Biochemist: The target is protein BOLA2 from Embryophyta: MVTKEQVEASLTSKLKPIHLEVIDISGGCGSSFEVEVVSEQFEGKRLLERHRMVNAALEEEMKEIHALSIKKAQTPQQWKPPSQDSATLTKDA

The starting antibody Fv, numbered sequentially along each chain, is: VH: QVQLVQSGAEVKKPGSSVKVSCKASGYTFRLATIHWVRQAPGQGLEWMGEILLINGLTDYNQRFKGRVTITADESTSTAYMELSSLRSEDTAVYYCARQNTGTKSIEVIWGQGTLVTVSS VL: DIVMTQTPLSLSVTPGQPASISCRSSQSFPEKQTKESLHWYLQKPGQSPQLLIYELSNRASGVPDRFSGSGSGTDFTLKISRVEAEDVGVYYCMQNSPVGITFGQGTKLEIK

Folding the sequences together gives this model.
């Protein structure tokens, strides 16, 4: 069973994101996930290449995951975090 | 082990469309990308576009100005390239190429090519 | 579009001798992405193209170590330390960057 924490760990290790959101959309079964990834490594990459980078980072998890939805794959410059005293949030919906 | 088998040669009139298929035999890598590349007689290679099989995300060479459409049918392990508004300059061999990108390596396997001849 | 210019366009080599093929891009790639952007393909007579070198200097599976790739900036080179009869064909450099994918015009390698 793939956990949200496993997906988070793999994406963090490989892509070193400044913002990462992982949601298990299979009701906790670990079979379907939604991800948002903001990383400097996406700079100068076409959208399709960014998706390939996310998939490659999850190569092992994808052996057991049935579905992966990449909601965002952005550079820090594309991502405009909200201005508050708390954690940064994305504004693209 | 994995082979890409393309549909057969076609002869088309200017102004018509052609749809070339590319079927993966063996097993299917759901994370693979299919590229389409053409080669006019005696000429070099020209990239047309690509599709990521898992989600259908595409990217196209802007030089074709929307004349190319790339699709895939995961249930049959087949990718398609359709080129519309054909001109004589579109006479070429059309290749599909499957790219698997792993953590440390890139593998690319090419189909056998499909000759499309556009003549009046 | 980034134009990739290969020189020479044709090369005739005595077996066992080295060969060198140059590829020049019309624009520089983003500095962190130069290595990732540059690849080489070989199309042997009557065959489909095959990946030879990916990401500047990595040999594809089954490619002998007599093939090597290098370069920086806008200038890239494919070297064959000792040409063999099986090396005949057309060599293409290819760039993959934010503006798209383009190939060089090809270099035909023949045996003398």
């Amino acid at each position: 069973m793939v956990t949200k924490e496993q997906v988070e760990a793999s994406l963090t290790s490989k892509l070193k994101p400044i913002h990462l959101e992982v949601i298990d959309i299979s009701g906790g079964c670990g079979s379907s996930f939604e991800v948002e990834v903001v990383s400097e490594q996406f700079e100068g990459k076409r959208l399709l290449e960014r998706h390939r980078m996310v998939n490659a980072a999850l190569e092992e998890e994808m052996k057991e995951i049935h579905a992966l939805s990449i909601k965002k794959a952005q550079t820090p410059q594309q991502w405009k975090p909200p201005s508050q005293d708390s954690a940064t949030l994305t504004k693209d919906a | 082990q994995v082979q890409l088998v393309q549909s057969g040669a076609e002869v088309k009139k200017p102004g018509s469309s052609v749809k070339v298929s590319c079927k993966a035999s063996g097993y299917t890598f759901r994370l693979a990308t299919i590229h389409w590349v053409r080669q006019a007689p005696g000429q070099g290679l020209e990239w047309m576009g690509e599709i990521l099989l898992i989600n259908g995300l595409t990217d196209y060479n802007q030089r074709f100005k929307g004349r190319v459409t790339i699709t895939a049918d995961e249930s049959t392990s087949t990718a398609y390239m359709e080129l519309s508004s054909l001109r004589s300059e579109d006479t070429a061999v059309y290749y599909c190429a499957r790219q698997n990108t792993g953590t440390k390596s890139i593998e690319v396997i090419w189909g056998q090519g499909t000759l499309v001849t556009v003549s009046s | 579009d980034i134009v990739m210019t290969q020189t020479p366009l044709s090369l005739s080599v005595t077996p066992g001798q080295p060969a060198s093929i140059s590829c020049r891009s019309s624009q520089s790639f983003p500095e962190k992405q130069t290595k990732e952007s540059l690849h080489w393909y070989l199309q042997k007579p009557g065959q489909s193209p095959q990946l030879l070198i990916y990401e500047l200097s990595n040999r594809a599976s089954g490619v002998p170590d007599r093939f090597s790739g290098s370069g920086s900036g806008t200038d890239f080179t494919l070297k064959i330390s000792r040409v063999e009869a099986e090396d005949v064909g057309v060599y293409y450099c290819m760039q993959n960057s934010p503006v798209g994918i383009t190939f060089g015009q090809g270099t035909k390698l023949e045996i003398k």

Structural biologist: The structures are computed, so every effect on binding is a prediction rather than a measurement.

Biochemist: What does the first trial, VH L52W, do?

Structural biologist: It is predicted to be very harmful, so the starting design remains the reference. The leucine rests against target L48 and H51, whereas the tryptophan variant has no reliable binding pose. Its double ring may be too large to fit against that helix.

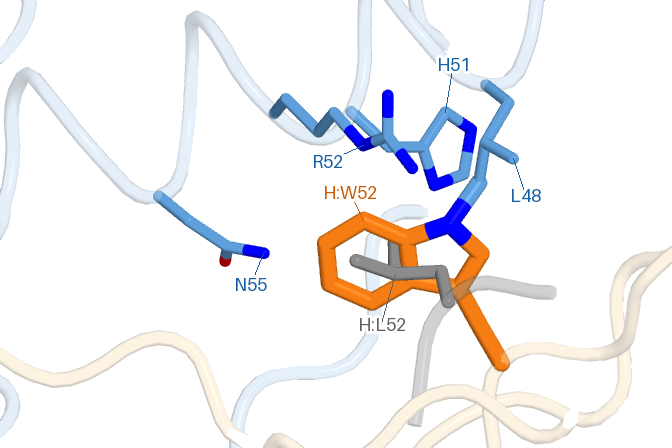
VH L52W is shown with the old side chain gray, the new one orange, and target L48, H51, R52 and N55 blue. In every panel, a dashed line is a polar contact in that particular model; the text goes by what most predictions agree on, which may be fewer bonds.

Biochemist: And VH T33S + VH G102L?

Structural biologist: The pair is predicted to be harmless, but brings no gain and is not kept. Serine retains threonine's hydroxyl and its hydrogen bond to target R52. Leucine lies against target E59, which the glycine only grazed, while the VL S97 backbone loses its hydrogen bond to target R46.

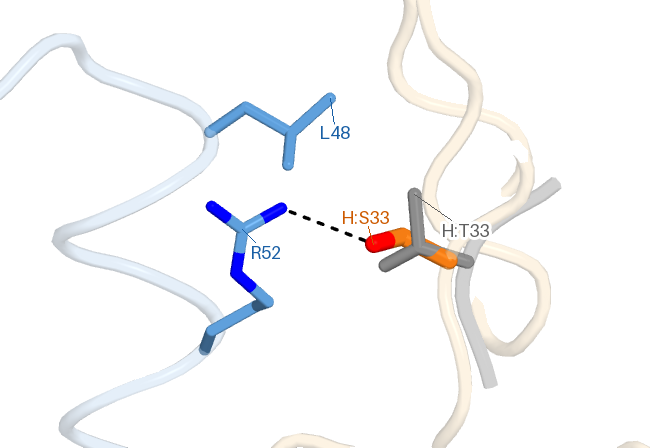
VH T33S is shown with target L48 and R52.

Biochemist: How does VH L52Y fare?

Structural biologist: It is far inferior by the score, and the reference stands. Leucine's fit against target L48 and H51 gives way to an uncertain pose. With tyrosine and tryptophan behaving alike, I infer that there is little room for a large aromatic ring.

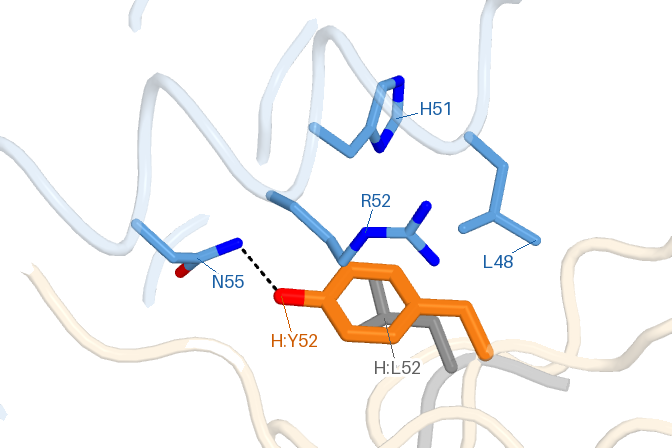
VH L52Y appears beside target L48, H51, R52 and N55.

Biochemist: What about VH L31I + VH L57A?

Structural biologist: Binding is predicted to weaken greatly, so both are dropped. In the reference, VH L31 touches target N55 and M62, and VH L57 covers target L47, L48 and H51. The variant cannot be placed reliably. Alanine would remove hydrophobic surface and isoleucine shifts the branch point, so either could be responsible.

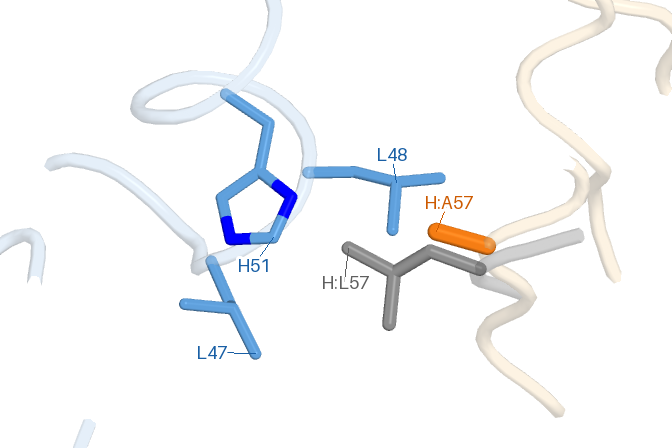
VH L57A is shown with target L47, L48 and H51.

Biochemist: What happens with VH K104R + VL G100A?

Structural biologist: This pair is predicted to be helpful and becomes the reference. Neither lysine nor arginine at VH 104 holds a steady target contact, and VL A100 loses the glycine's faint touch on target R46. Elsewhere, VH T101 now settles against target R52. The benefit may be indirect, and I cannot assign it to either mutation.

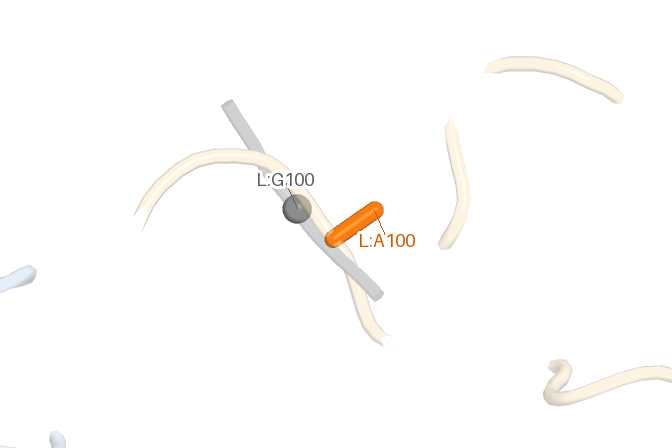
VL G100A is shown with no target residue near enough to draw.

Biochemist: And VH L31F on that background?

Structural biologist: It is predicted to weaken binding, so leucine stays. Phenylalanine keeps the contact with target M62 but loses the one with target N55. A flat, rigid ring may follow this surface less well than leucine does.

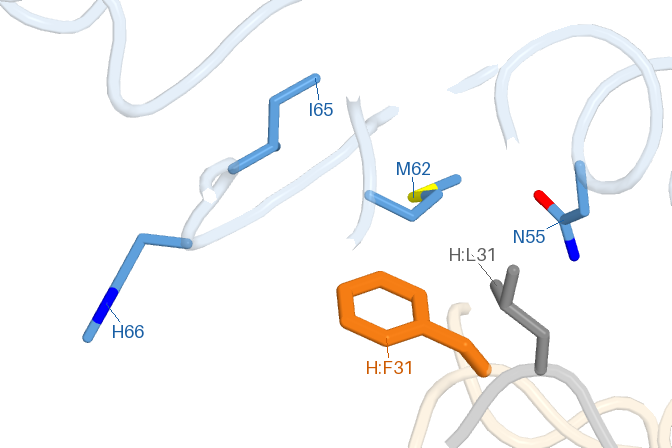
VH L31F appears with target N55, M62, I65 and H66.

Biochemist: What comes of VH I54F + VH T101M?

Structural biologist: It is about level by the score, leaving the reference unchanged. VH I54 only brushes target N55 and M62, while phenylalanine packs against both and reaches target L68. Methionine also meets target N55 and M62, but gives up threonine's contact with target R52. Gains and losses may cancel here.

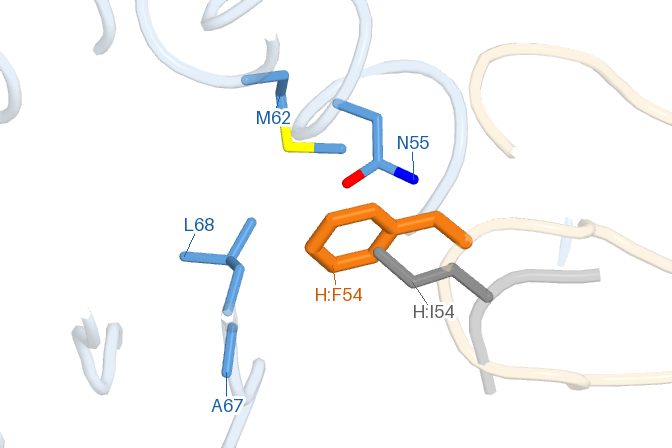
VH I54F is shown with target N55, M62, A67 and L68.

Biochemist: How about VH L53A + VL S37G?

Structural biologist: Together they are predicted to strengthen binding, and both are carried forward. Neither position steadily touches the target before or after. VH T101 loses its packing against target R52, and VL Q33 its hydrogen bond to the target E43 backbone, so the contacts do not explain the gain. Smaller side chains might let the loops settle more comfortably.

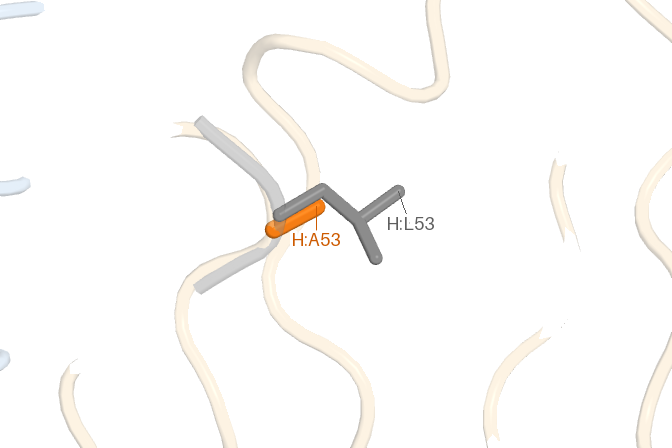
VH L53A is shown with no target residue within drawing range.

Biochemist: What does VH L57F + VL N96E do?

Structural biologist: The combination is predicted to be very harmful and is discarded. In the reference, VH L57 sits on target L47, L48 and H51, and VL N96 hydrogen-bonds to target R46 and E49. No dependable pose emerges for the variant. The ring might crowd the helix, or the glutamate might repel target E49.

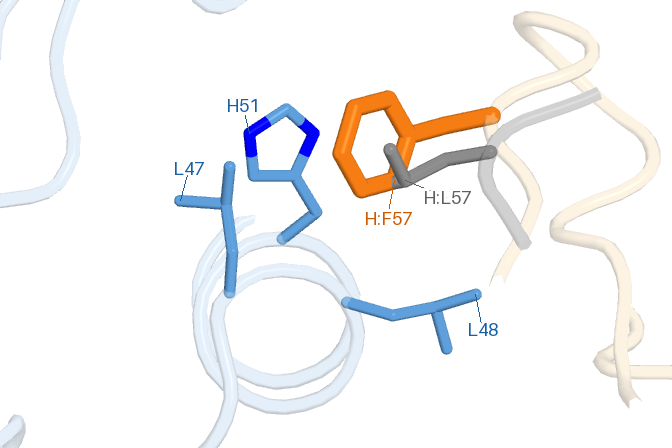
VH L57F appears beside target L47, L48 and H51.

Biochemist: And VH T33R?

Structural biologist: By the score it is far inferior, so threonine stays. That small residue now only skims target L48 and R52, and with arginine the pose becomes uncertain. A long, positive side chain probably suits neither the space nor the charge near target R52.

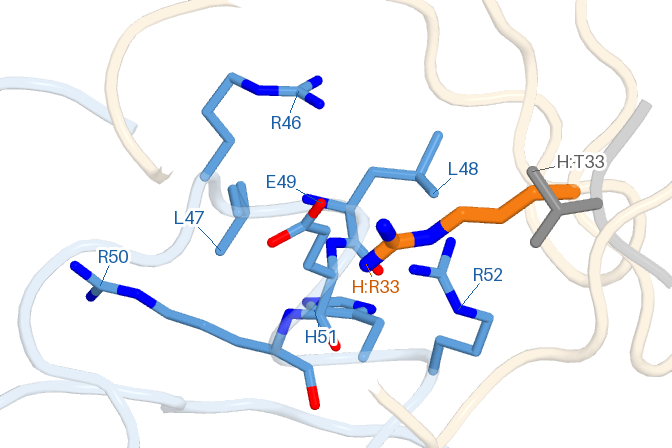
VH T33R is laid onto the reference pose, with target R46 through R52 drawn.

Biochemist: What is the effect of VH E50A?

Structural biologist: It is predicted to strengthen binding and gives a new reference. The glutamate forms a salt bridge with target R46 and presses against target L48, which alanine scarcely reaches. The hydrogen bonds to target R46 shift from VL N96 and the VL S97 backbone to the backbones of VL P98 and VL V99, and VH D59 gains contact with target L48. Burying a carboxylate means stripping away water, and this salt bridge may not repay that cost.

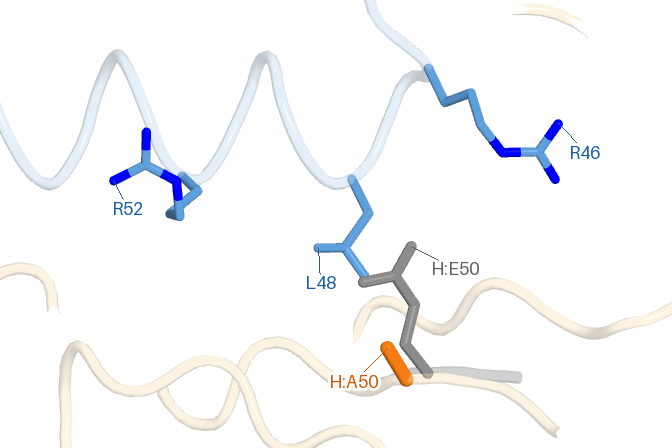
VH E50A is shown with target R46, L48 and R52.

Biochemist: What about VL A100G, which restores the starting residue?

Structural biologist: It is superior by the score and is kept. Both residues only graze target R46. VH I54 loses its packing against target M62 and the VL V99 backbone its bond to target R46, so the contacts offer no explanation. The result hints that VH K104R drove the earlier paired gain, although the background has since changed.

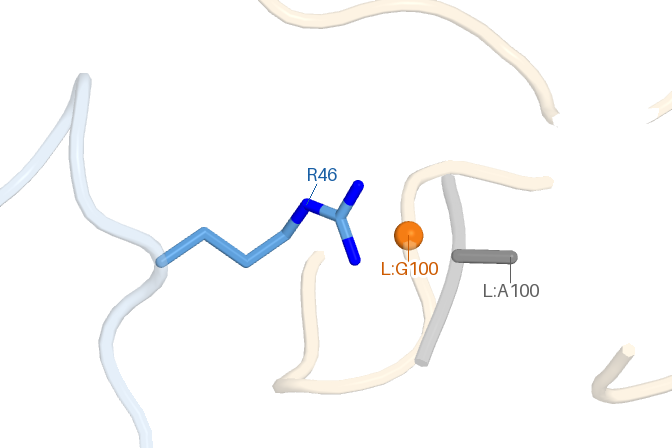
VL A100G appears with target R46.

Biochemist: How does VH L31Q + VH T33Y turn out?

Structural biologist: Predicted binding weakens sharply, and the reference holds. VH L31 lies against target N55, E59 and M62, and VH T33 lightly touches target L48 and R52, but the variant has no trustworthy pose. Glutamine may be too polar beside the methionine, or tyrosine too bulky. This trial cannot separate the two.

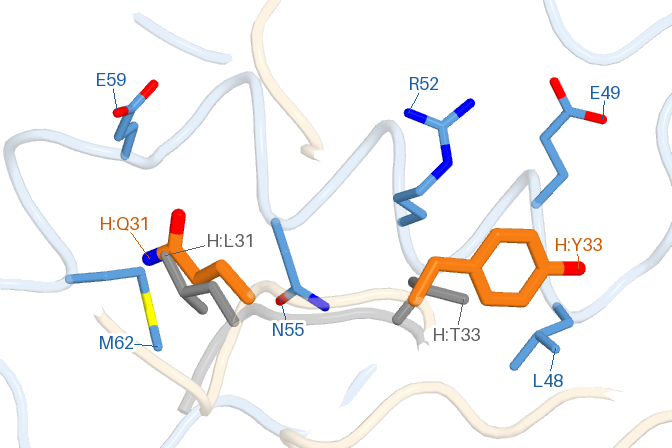
VH L31Q + VH T33Y is shown with target L48, E49, R52, N55, E59 and M62.

Biochemist: And VH A50E, putting the glutamate back?

Structural biologist: That is predicted to be harmful, so alanine remains. Where alanine hardly meets target L48, glutamate packs against it and forms salt bridges with target R46 and R52. Target R46 returns from the VL P98 backbone to VL N96 and the VL S97 backbone, and VH D59 loses its contact with target L48. In both directions, then, the predictions prefer alanine despite the salt bridges glutamate offers.

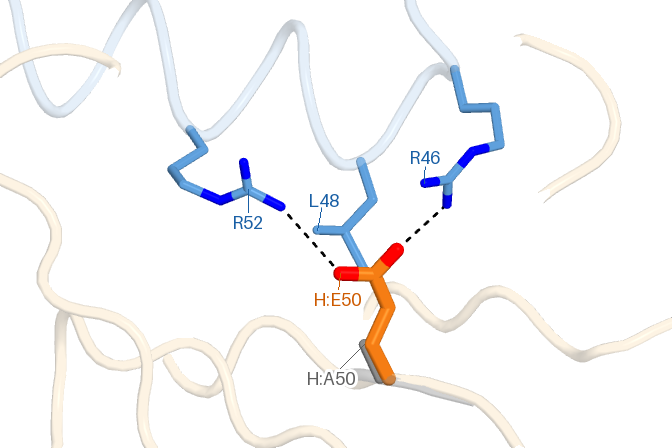
VH A50E appears beside target R46, L48 and R52.

Biochemist: What does VL P98Q change?

Structural biologist: It is predicted to be neutral and is not adopted. Like proline, glutamine rests against target G44 and hydrogen-bonds to target R46 through its backbone, which may explain the tolerance. VH R104 gains contacts with target K45 and E49, without a clear net benefit.

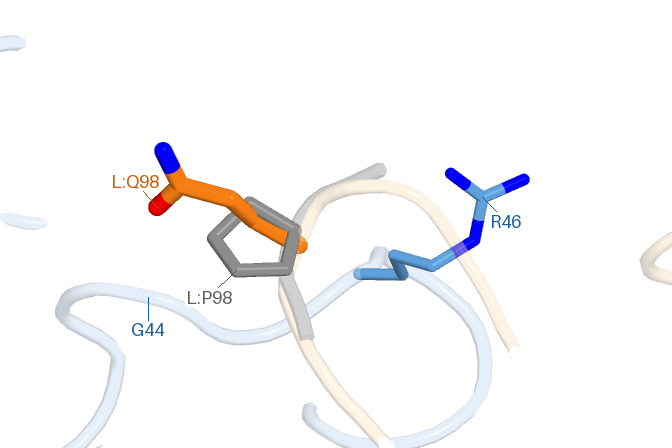
VL P98Q is shown with target G44 and R46.

Biochemist: How about VH D59Y + VL Q33H?

Structural biologist: The pair is far inferior by the score, and neither is kept. In the reference, VH D59 makes a salt bridge with target R46 and touches target L48, while VL Q33 lies against target G44. The variant's placement is unreliable. Losing the charged partner of target R46 is a plausible cause, but the histidine may contribute.

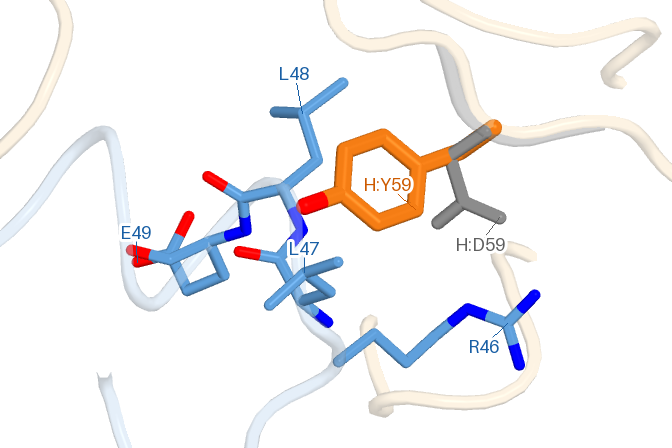
VH D59Y is laid onto the reference pose beside target R46, L47, L48 and E49.

Biochemist: And VH I51W?

Structural biologist: It is predicted to be very harmful, so isoleucine stays. That residue makes only glancing contact with target L48, yet tryptophan leaves no credible pose. Its bulk may distort CDR-H2, the loop carrying VH L52, VH L57 and VH D59.

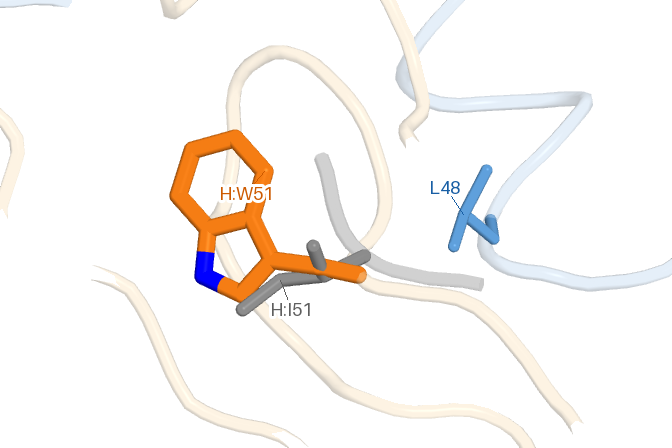
VH I51W is laid onto the reference pose near target L48.

Biochemist: Which design is best overall?

Structural biologist: The one carrying VH E50A + VH L53A + VH K104R + VL S37G. It is far superior to the start by the score, and its interface is modeled with confidence. Its sequence is: VH: QVQLVQSGAEVKKPGSSVKVSCKASGYTFRLATIHWVRQAPGQGLEWMGAILAINGLTDYNQRFKGRVTITADESTSTAYMELSSLRSEDTAVYYCARQNTGTRSIEVIWGQGTLVTVSS VL: DIVMTQTPLSLSVTPGQPASISCRSSQSFPEKQTKEGLHWYLQKPGQSPQLLIYELSNRASGVPDRFSGSGSGTDFTLKISRVEAEDVGVYYCMQNSPVGITFGQGTKLEIK

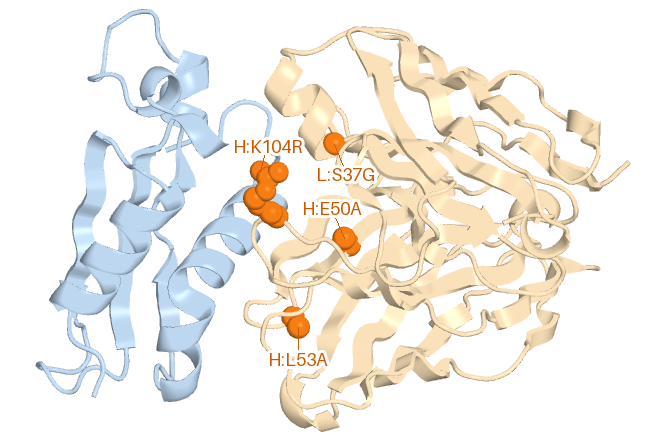
The whole final complex is shown with the target pale blue, the binder pale orange, and side chains that differ from the start as orange spheres.

Biochemist: So what does this target want from a binder?

Structural biologist: The predictions favor medium-sized aliphatic side chains against its helices: VH L52 and VH L57 on the patch around target L48 and H51, and VH L31 against target N55, E59 and M62. They also favor keeping acidic partners for its basic loop residues, VH D59 for target R46 and VL E36 for target K45, although neither is tested alone. At VH 50, however, alanine is preferred to another acid.

Hydrogen bonds complete the modeled interface. VH R30 reaches the backbone of target M62, I65 and H66, VH N55 meets target H51, and the backbones of VH T101 and VL P98 engage target R52 and R46, respectively. VH Q99 adds packing against target R52, as do VL Q33 and VL P98 against target G44.

The predictions further favor glycine at VL 100, the pairing of VH A53 with VL G37, and a small residue at VH 33. They argue against large aromatics at VH 31, 51 and 52, and against arginine at VH 33. Replacing VH L57 or VH D59 also looks risky, though that evidence comes only from paired mutations.